# Side-chain replacements in a minibinder against a Thermoprotei nucleotidyl transferase domain protein

The target was a polymerase nucleotidyl transferase domain-containing protein from Thermoprotei.

Target sequence: MGKAKSALASQHEALERAKSFVEKAKARASCLGLTLLGAYLVGSRARGDYLRDSDIDIILVVKGLKNLNFLERLQLFTDTLEPSIDLRIYDAEEWESTENTWINQLKQEAIKIDT

Starting binder sequence: SPRVERVLRQFLKIANRFFRQLKKNGVSKAVQNVFKKEVKYYYREVKKRVEGDPTLTPEEQMQVIMKAIYEIMKETLKAEHEEEAANN

Structure prediction before any mutation:
């Protein structure tokens, strides 16, 4: 099986795993009294330049995280973590702000994950 | 063994991903050092667990890895909270 076929198969599997992960993250947020406002695919798999072993880069946008630091946010979702998923978690106000050029660049490539 | 080395490489890949996030988010050098120390400890624990049971499926190997990652993150968060308490 050639590398091109293997990469395409990995993308289909990655998208299904991303959807499954987001469903789990939404349920986890709800259990914690938080609201998952959106989830986005970013990185190579969103741009289309992925390889078979590329990470699945997922952004979660969650309401109510303003007072939690990076580690506290990750700890909330550790029971849903998956090895191939590179998880980034933004507070809703941070994500909606137009003053962060890094977030603005992410928004340009982001593909919403519909669950 | 190639099987054990593959599992350990996967563990380190995931741990390094979290380490990069720690650095990007301005976690102190002391807390970063706790993370590194925990990674070294759990590297040995993951190796021992996988070497000790040749029958582990890929899914079970992943569960071993992710449990180790969970413990590393838990100790790292604890260290950060202790540092914040000491600075107040």
């Amino acid at each position: 099986m050639g590398k091109a076929k293997s990469a395409l198969a990995s993308q289909h599997e990655a998208l299904e795993r991303a959807k499954s992960f987001v469903e789990k993250a939404k349920a986890r947020a709800s259990c914690l009294g938080l609201t998952l406002l959106g989830a986005y695919l970013v990185g190579s798999r969103a741009r289309g330049d992925y390889l078979r072993d590329s990470d699945i880069d997922i952004i979660l946008v969650v309401k109510g995280l303003k007072n939690l630091n990076f580690l506290e946010r990750l700890q909330l979702f550790t029971d849903t973590l998956e090895p191939s998923i590179d998880l980034r978690i933004y507070d809703a106000e941070e994500w909606e702000s137009t003053e962060n050029t890094w977030i603005n660049q992410l928004k340009q490539e982001a593909i919403k994950i519909d669950t | 063994s190639p099987r054990v080395e593959r599992v350990l490489r996967q563990f380190l890949k995931i741990a390094n991903r979290f380490f990069r996030q720690l650095k990007k988010n301005g976690v102190s050098k002391a807390v970063q050092n706790v993370f590194k120390k925990e990674v070294k400890y759990y590297y040995r624990e993951v190796k021992k667990r996988v070497e000790g049971d040749p029958t582990l499926t890929p899914e079970e190997q992943m569960q071993v890895i992710m449990k180790a990652i969970y413990e590393i993150m838990k100790e790292t968060l604890k260290a950060e909270h202790e540092e914040e308490a000491a600075n107040n």

All structures, and the effects of all replacements, were inferred by computation rather than measured.

## Binder helices 1 and 3

The first design carried L77I, in binder helix 3, and its predicted binding was judged about equivalent to that of the starting sequence. Neither binder could be placed reliably on the target, so contacts offered no account of this exchange between two similar hydrophobic residues. L77 was retained.

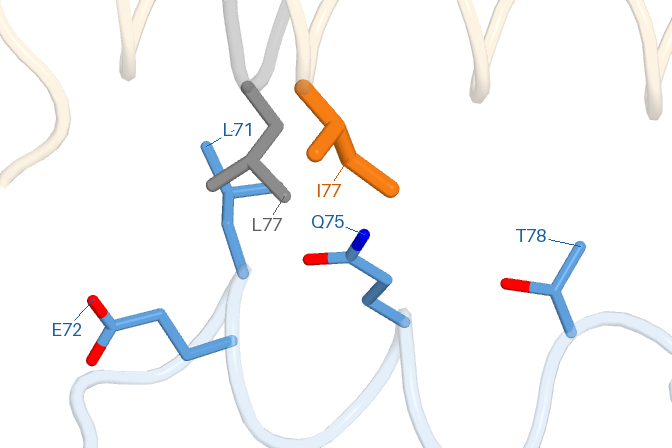
The L77I replacement, with the old side chain in gray, the new one in orange and target residues L71, E72, Q75 and T78 in blue. Dashes in these pictures mark polar contacts in a single prediction; the description keeps to bonds found in a majority of the models.

With R17M, in helix 1, predicted engagement of the target waned. The replacement exchanged a positive charge for a flexible nonpolar chain, but the binding mode remained uncertain and no particular interaction could be blamed. The starting sequence remained the best design so far.

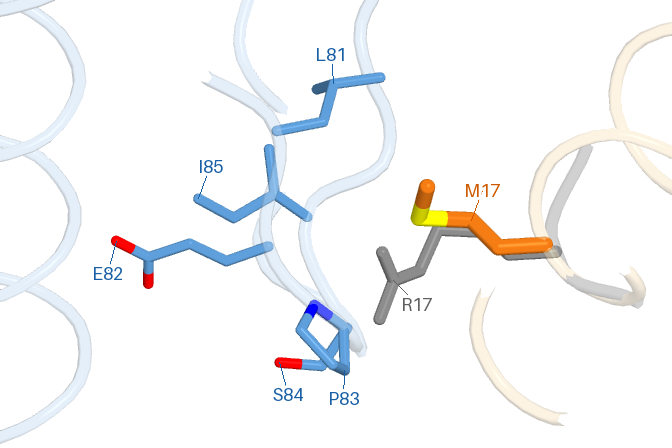
R17M near target residues L81 to I85, with the old binder laid onto the new pose.

With N25Y in place at the end of helix 1, the binder was predicted to hold the target more loosely. A small amide had become a bulky aromatic ring, but again there was no dependable pose to explain the result. N25 was kept.

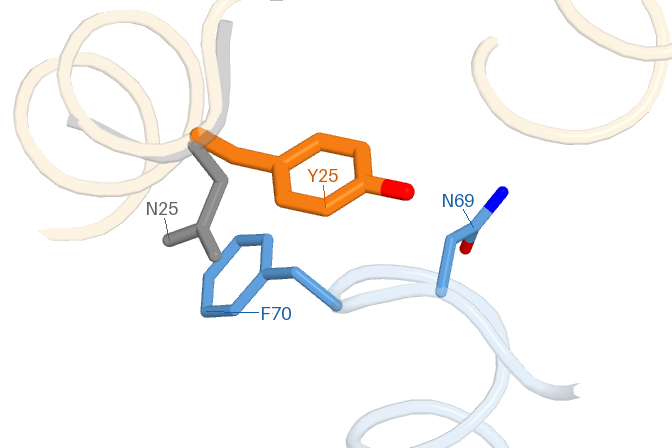
N25Y with target residues N69 and F70.

The K24E design, also altered in helix 1, showed improved predicted binding. The binder now took up a defined position, in which E24 formed a salt bridge with R88 on a target strand. A lysine here would have faced a like charge, so the reversal plausibly turned repulsion into attraction. This became the best design so far.

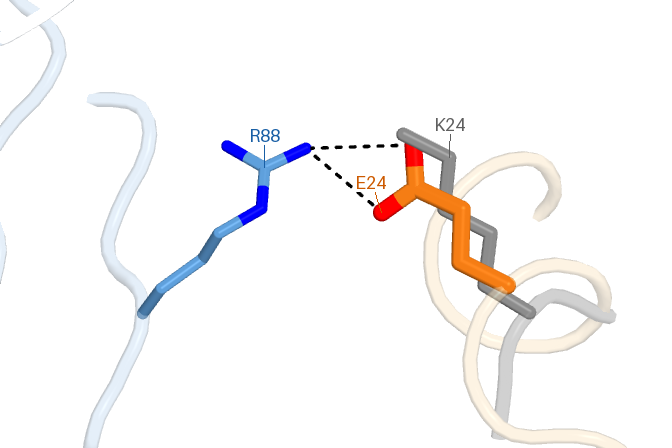
K24E with target residue R88.

## Helix 1 and the target strand

When R17M and E24A were included together, the binder was expected to fall far short of the best design so far, and it no longer had a reliable pose. Before the change, binder R17 had formed a salt bridge with target D55, hydrogen-bonded to the backbone of target P83 and rested against I85 and D86, while binder E24 had paired with target R88. The replacements removed both charges, so this design alone could not apportion the loss. It was set aside.

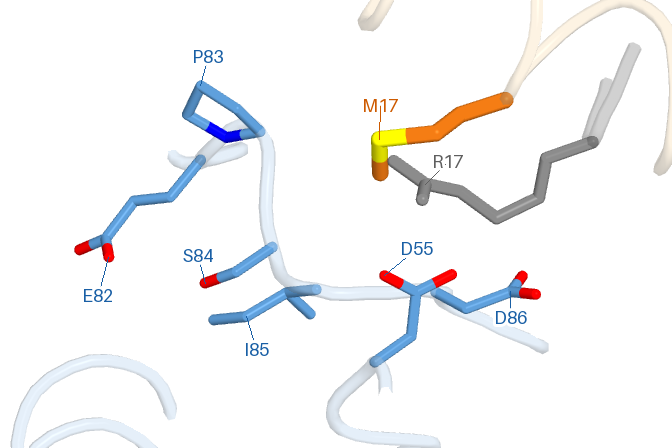
R17M from the R17M/E24A design, with target residues D55 and E82 to D86.

R17M alone was then compared with the K24E design, and its predicted binding was judged roughly equivalent. Methionine gave up the polar contacts of arginine but lay against target L81 and D86. Elsewhere, binder K13 gained a hydrogen bond to target S84 and binder M66 met target T78, which may have offset the loss. This tolerance pointed to E24A as the damaging member of the preceding pair. R17 stayed in the best design so far.

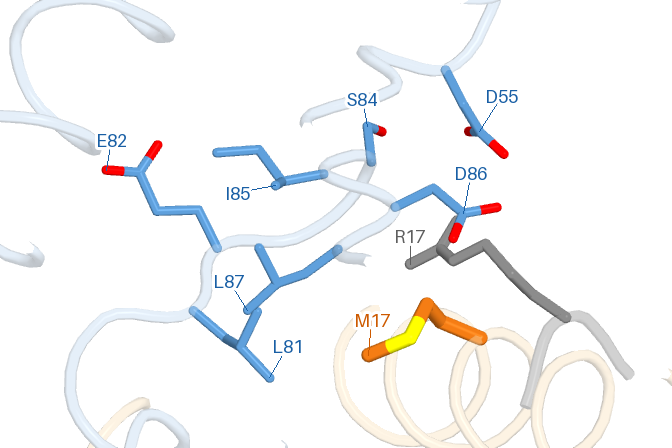
R17M with target residues including D55, L81, S84 and D86.

With Q21N, one turn further along helix 1, modelled engagement of the target fell sharply. Binder Q21 had touched target F70 and R88 and had hydrogen-bonded to D86 and the backbone of L87, whereas the N21 design could not be placed with confidence. Asparagine has the same amide on a chain one carbon shorter, and it probably could not reach the strand as well. Q21 was retained.

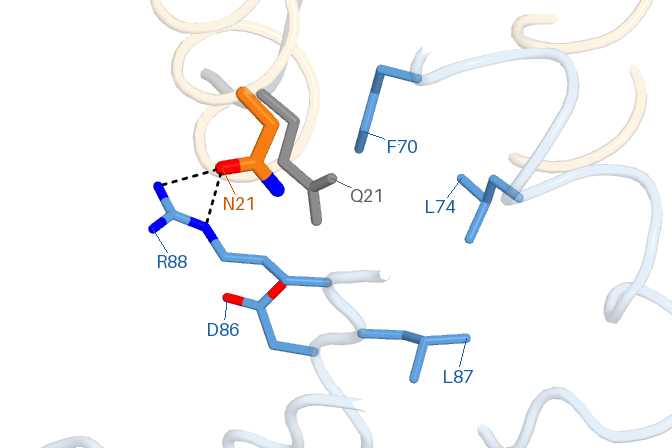
Q21N with target residues F70, L74, D86, L87 and R88.

Once R17K was introduced, the binder was predicted to bind more loosely. Lysine preserved the salt bridge with target D55 but lost the backbone hydrogen bond to P83 and the packing against I85 and D86. Binder V27, in a loop, also parted from target F70. Since uncharged methionine had been tolerated in the same background, packing appeared to matter more here than charge alone. The replacement was not kept.

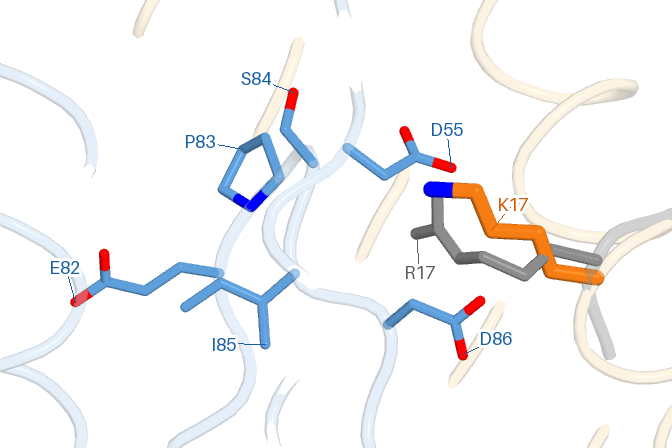
R17K with target residues D55 and E82 to D86.

## The target helix and its neighboring loops

The E80M design, altered in binder helix 3, showed greatly improved predicted binding. Glutamate had hydrogen-bonded to target N69 while lying against target L71. Methionine lost that bond but kept the L71 contact, and binder T76 now reached L71 as well. The leucine was probably better covered by a nonpolar neighbor than by a carboxylate, which is costly to remove from water. E80M was carried forward with K24E.

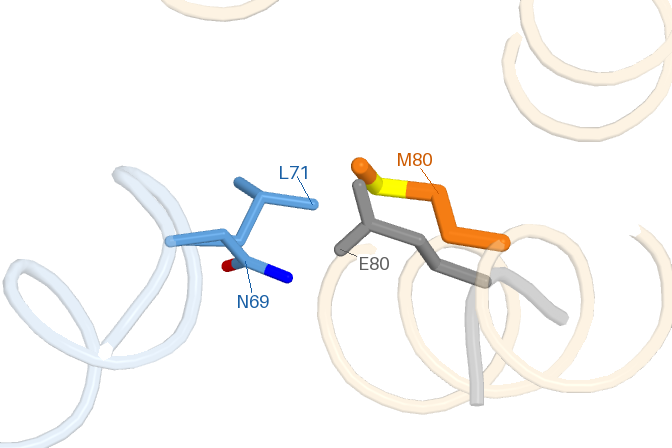
E80M with target residues N69 and L71.

With N25T included, the binder was expected to underperform the best design so far by a wide margin. Binder N25 had rested against target F70, and the threonine design had no dependable pose. Branching close to the backbone may have suited the end of helix 1 poorly. Tyrosine had also been unfavorable here, suggesting a position sensitive to shape, and N25 was kept.

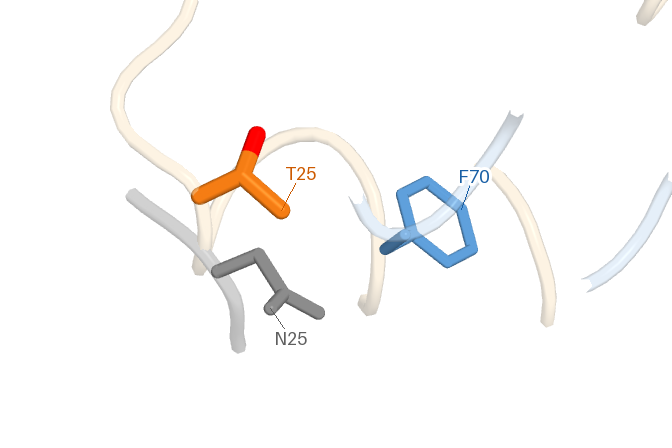
N25T with target residue F70.

L77H was assessed next, and its computed binding was judged far worse. Leucine had lain against target L71 and E72, whereas histidine contacted only E72, to which it hydrogen-bonded. Binder M73 also lost contact with target T78, and binder H81 lost its own hydrogen bond to E72. The new polar bond apparently did not compensate for these losses and the reduced cover of L71. The design was set aside.

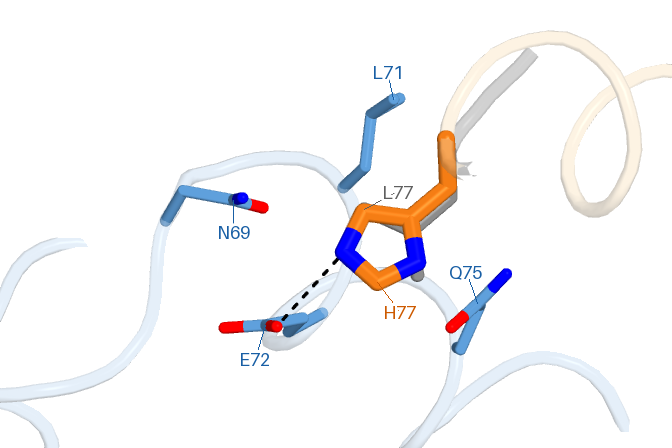
L77H with target residues N69, L71, E72 and Q75.

When R17M and L77I were combined, predicted engagement of the target intensified. Binder M17 traded the salt bridge and backbone hydrogen bonds of arginine for packing against target D86 alone, while I77 kept the contacts with target L71 and E72 and added Q75. Along helix 1, Q10 met target P83, K13 hydrogen-bonded to target S84 and I14 reached target E82. Neither replacement had helped singly, but those designs lacked E80M, so the gain could not be assigned to either one or to cooperation between them. Both were carried forward.

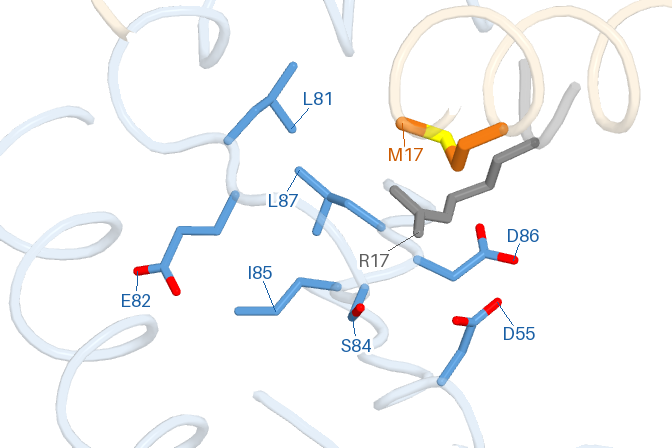
R17M from the R17M/L77I design, with target residues including D55, E82, S84 and D86.

## The central face of helix 1

With L22I in place, the binder was predicted to bind much as before. Both isomers lay against target F70, which seemed to accept either shape. Binder Q21 gained contact with target R88 but lost its hydrogen bond to D86, and binder M73 parted from target L71. These shifts brought no net benefit, and L22 was retained.

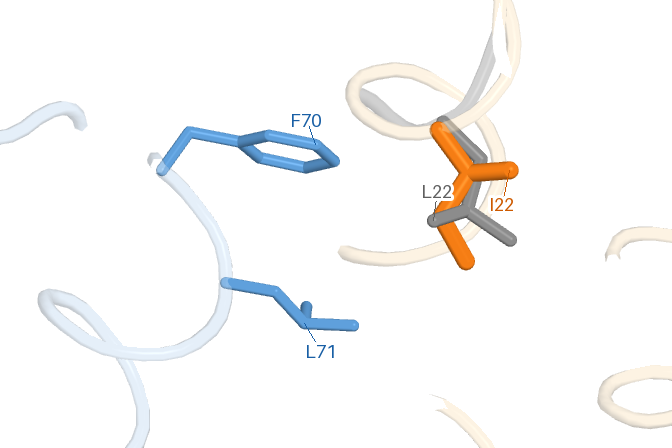
L22I with target residues F70 and L71.

The design combining Q21N with Y70G, in binder helix 3, showed greatly reduced predicted binding. N21 touched target F70 and L74 but made neither of the hydrogen bonds that glutamine had made to the strand. Binder Y70 had covered target Q75 and T78, whereas glycine made no lasting contact. Binder M17 did gain contact with target L81. Q21N had already been damaging alone, so the separate cost of Y70G remained unknown. Neither was kept.

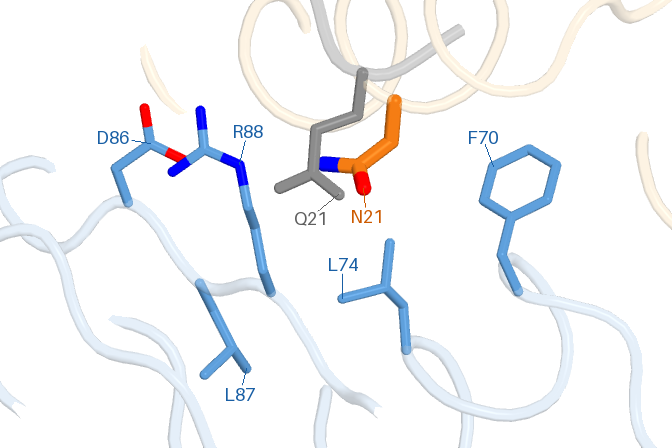
Q21N from the Q21N/Y70G design, with target residues F70, L74 and D86 to R88.

With F18V included in helix 1, the binder was expected to outbind the best design so far by a wide margin. Phenylalanine had pressed against target L71, L74 and L81, while valine only grazed L71 and L74. However, binder K13 gained contact with target P83, and binder I14 with target L81. The contacts at position 18 did not themselves explain the gain, but the large ring may have kept neighboring residues from settling onto the target. F18V was carried forward.

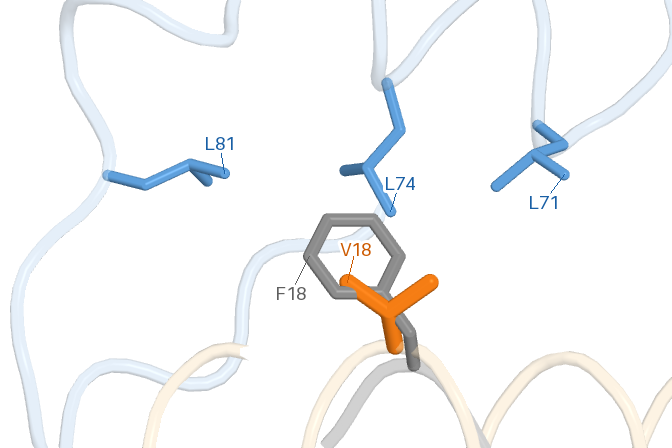
F18V with target residues L71, L74 and L81.

## Around the target loop from L81 to S84

Q10M, early in helix 1, was compared with the best design so far, and its predicted binding was judged about equivalent. Both side chains rested on target P83, although binder M62 lost its contact with that proline. The position seemed indifferent to whether a long side chain ended in a polar or a nonpolar group. Q10 was retained.

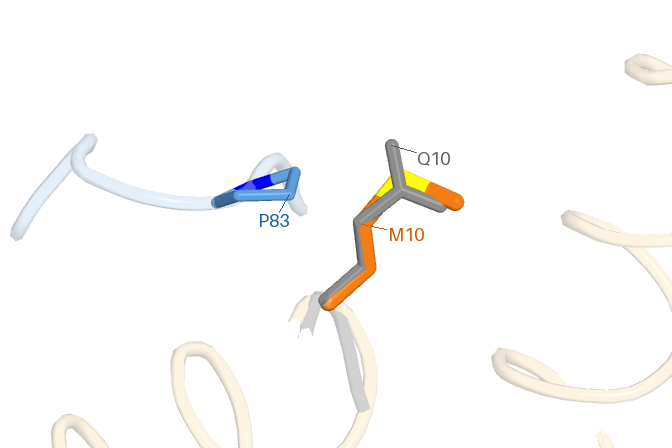
Q10M with target residue P83.

With Q21V in helix 1 and M66R in helix 3, modelled engagement of the target persisted essentially unchanged. Valine lost both hydrogen bonds to the strand but lay against target F70 and R88. Binder R66 kept the contact with target D79 and added a hydrogen bond to the backbone of target L81. It also approached the like charge of the target's own K24, and binder R20 came close to target R88. Gains and losses may have cancelled, although neither replacement was tested alone. The hydrogen bonds of Q21 thus appeared dispensable in this combination, but the pair was not kept.

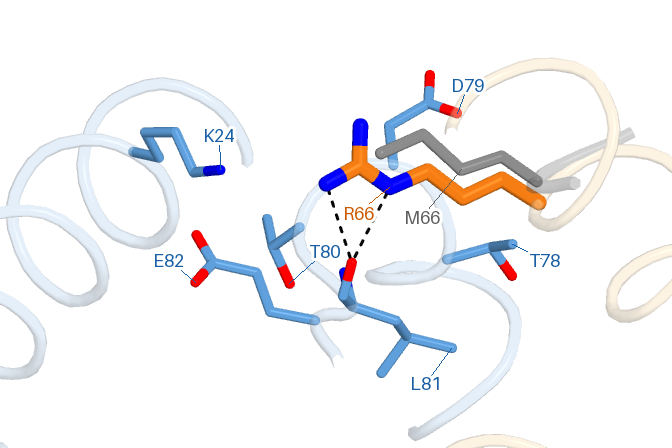
M66R from the Q21V/M66R design, with target residues K24 and T78 to E82.

## The complete interface

The best design overall carried R17M, F18V, K24E, L77I and E80M. Its predicted binding was far better than that of the starting sequence, and its interface was modelled with confidence.

Final binder sequence: SPRVERVLRQFLKIANMVFRQLKENGVSKAVQNVFKKEVKYYYREVKKRVEGDPTLTPEEQMQVIMKAIYEIMKETIKAMHEEEAANN

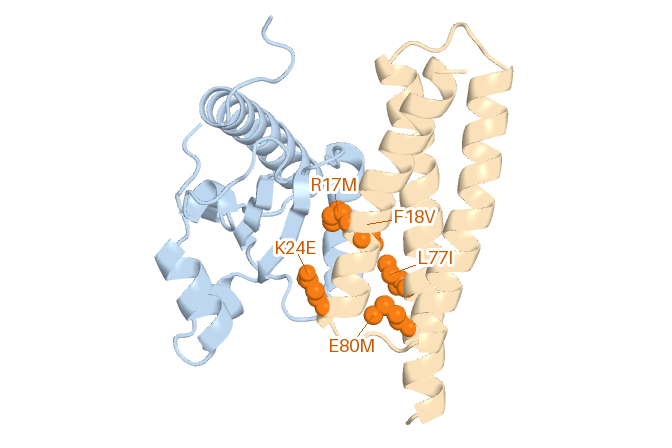
The whole final complex, with the target in pale blue, the binder in pale orange and side chains that differ from the start as orange spheres.

The predictions favored a binder that offered mostly nonpolar side chains to the target helix. On binder helix 3, M73, T76, I77 and M80 gathered around target L71, Y70 covered target Q75 and T78, and H81 hydrogen-bonded to target E72. Binder L22, N25 and V27 surrounded target F70. Methionine was much preferred to glutamate at position 80, leucine or isoleucine suited positions 22 and 77, and a small valine served far better than phenylalanine at position 18.

Along the target strand, the predictions favored complementary charge and sufficient reach. Binder E24 paired with target R88, binder R20 with target D55 and D86, and binder Q21 hydrogen-bonded to target D86 and L87. Position 17 was best served by a long side chain able to pack against target D86, while binder Q10, K13, I14 and M62 covered the target loop at P83.

The choices predicted to weaken binding were lysine or alanine at binder position 24, lysine at 17, a bulky phenylalanine at 18, the shorter amide at 21, threonine or tyrosine at 25, and histidine at 77 or glutamate at 80, where the target presented the hydrophobic surface of L71.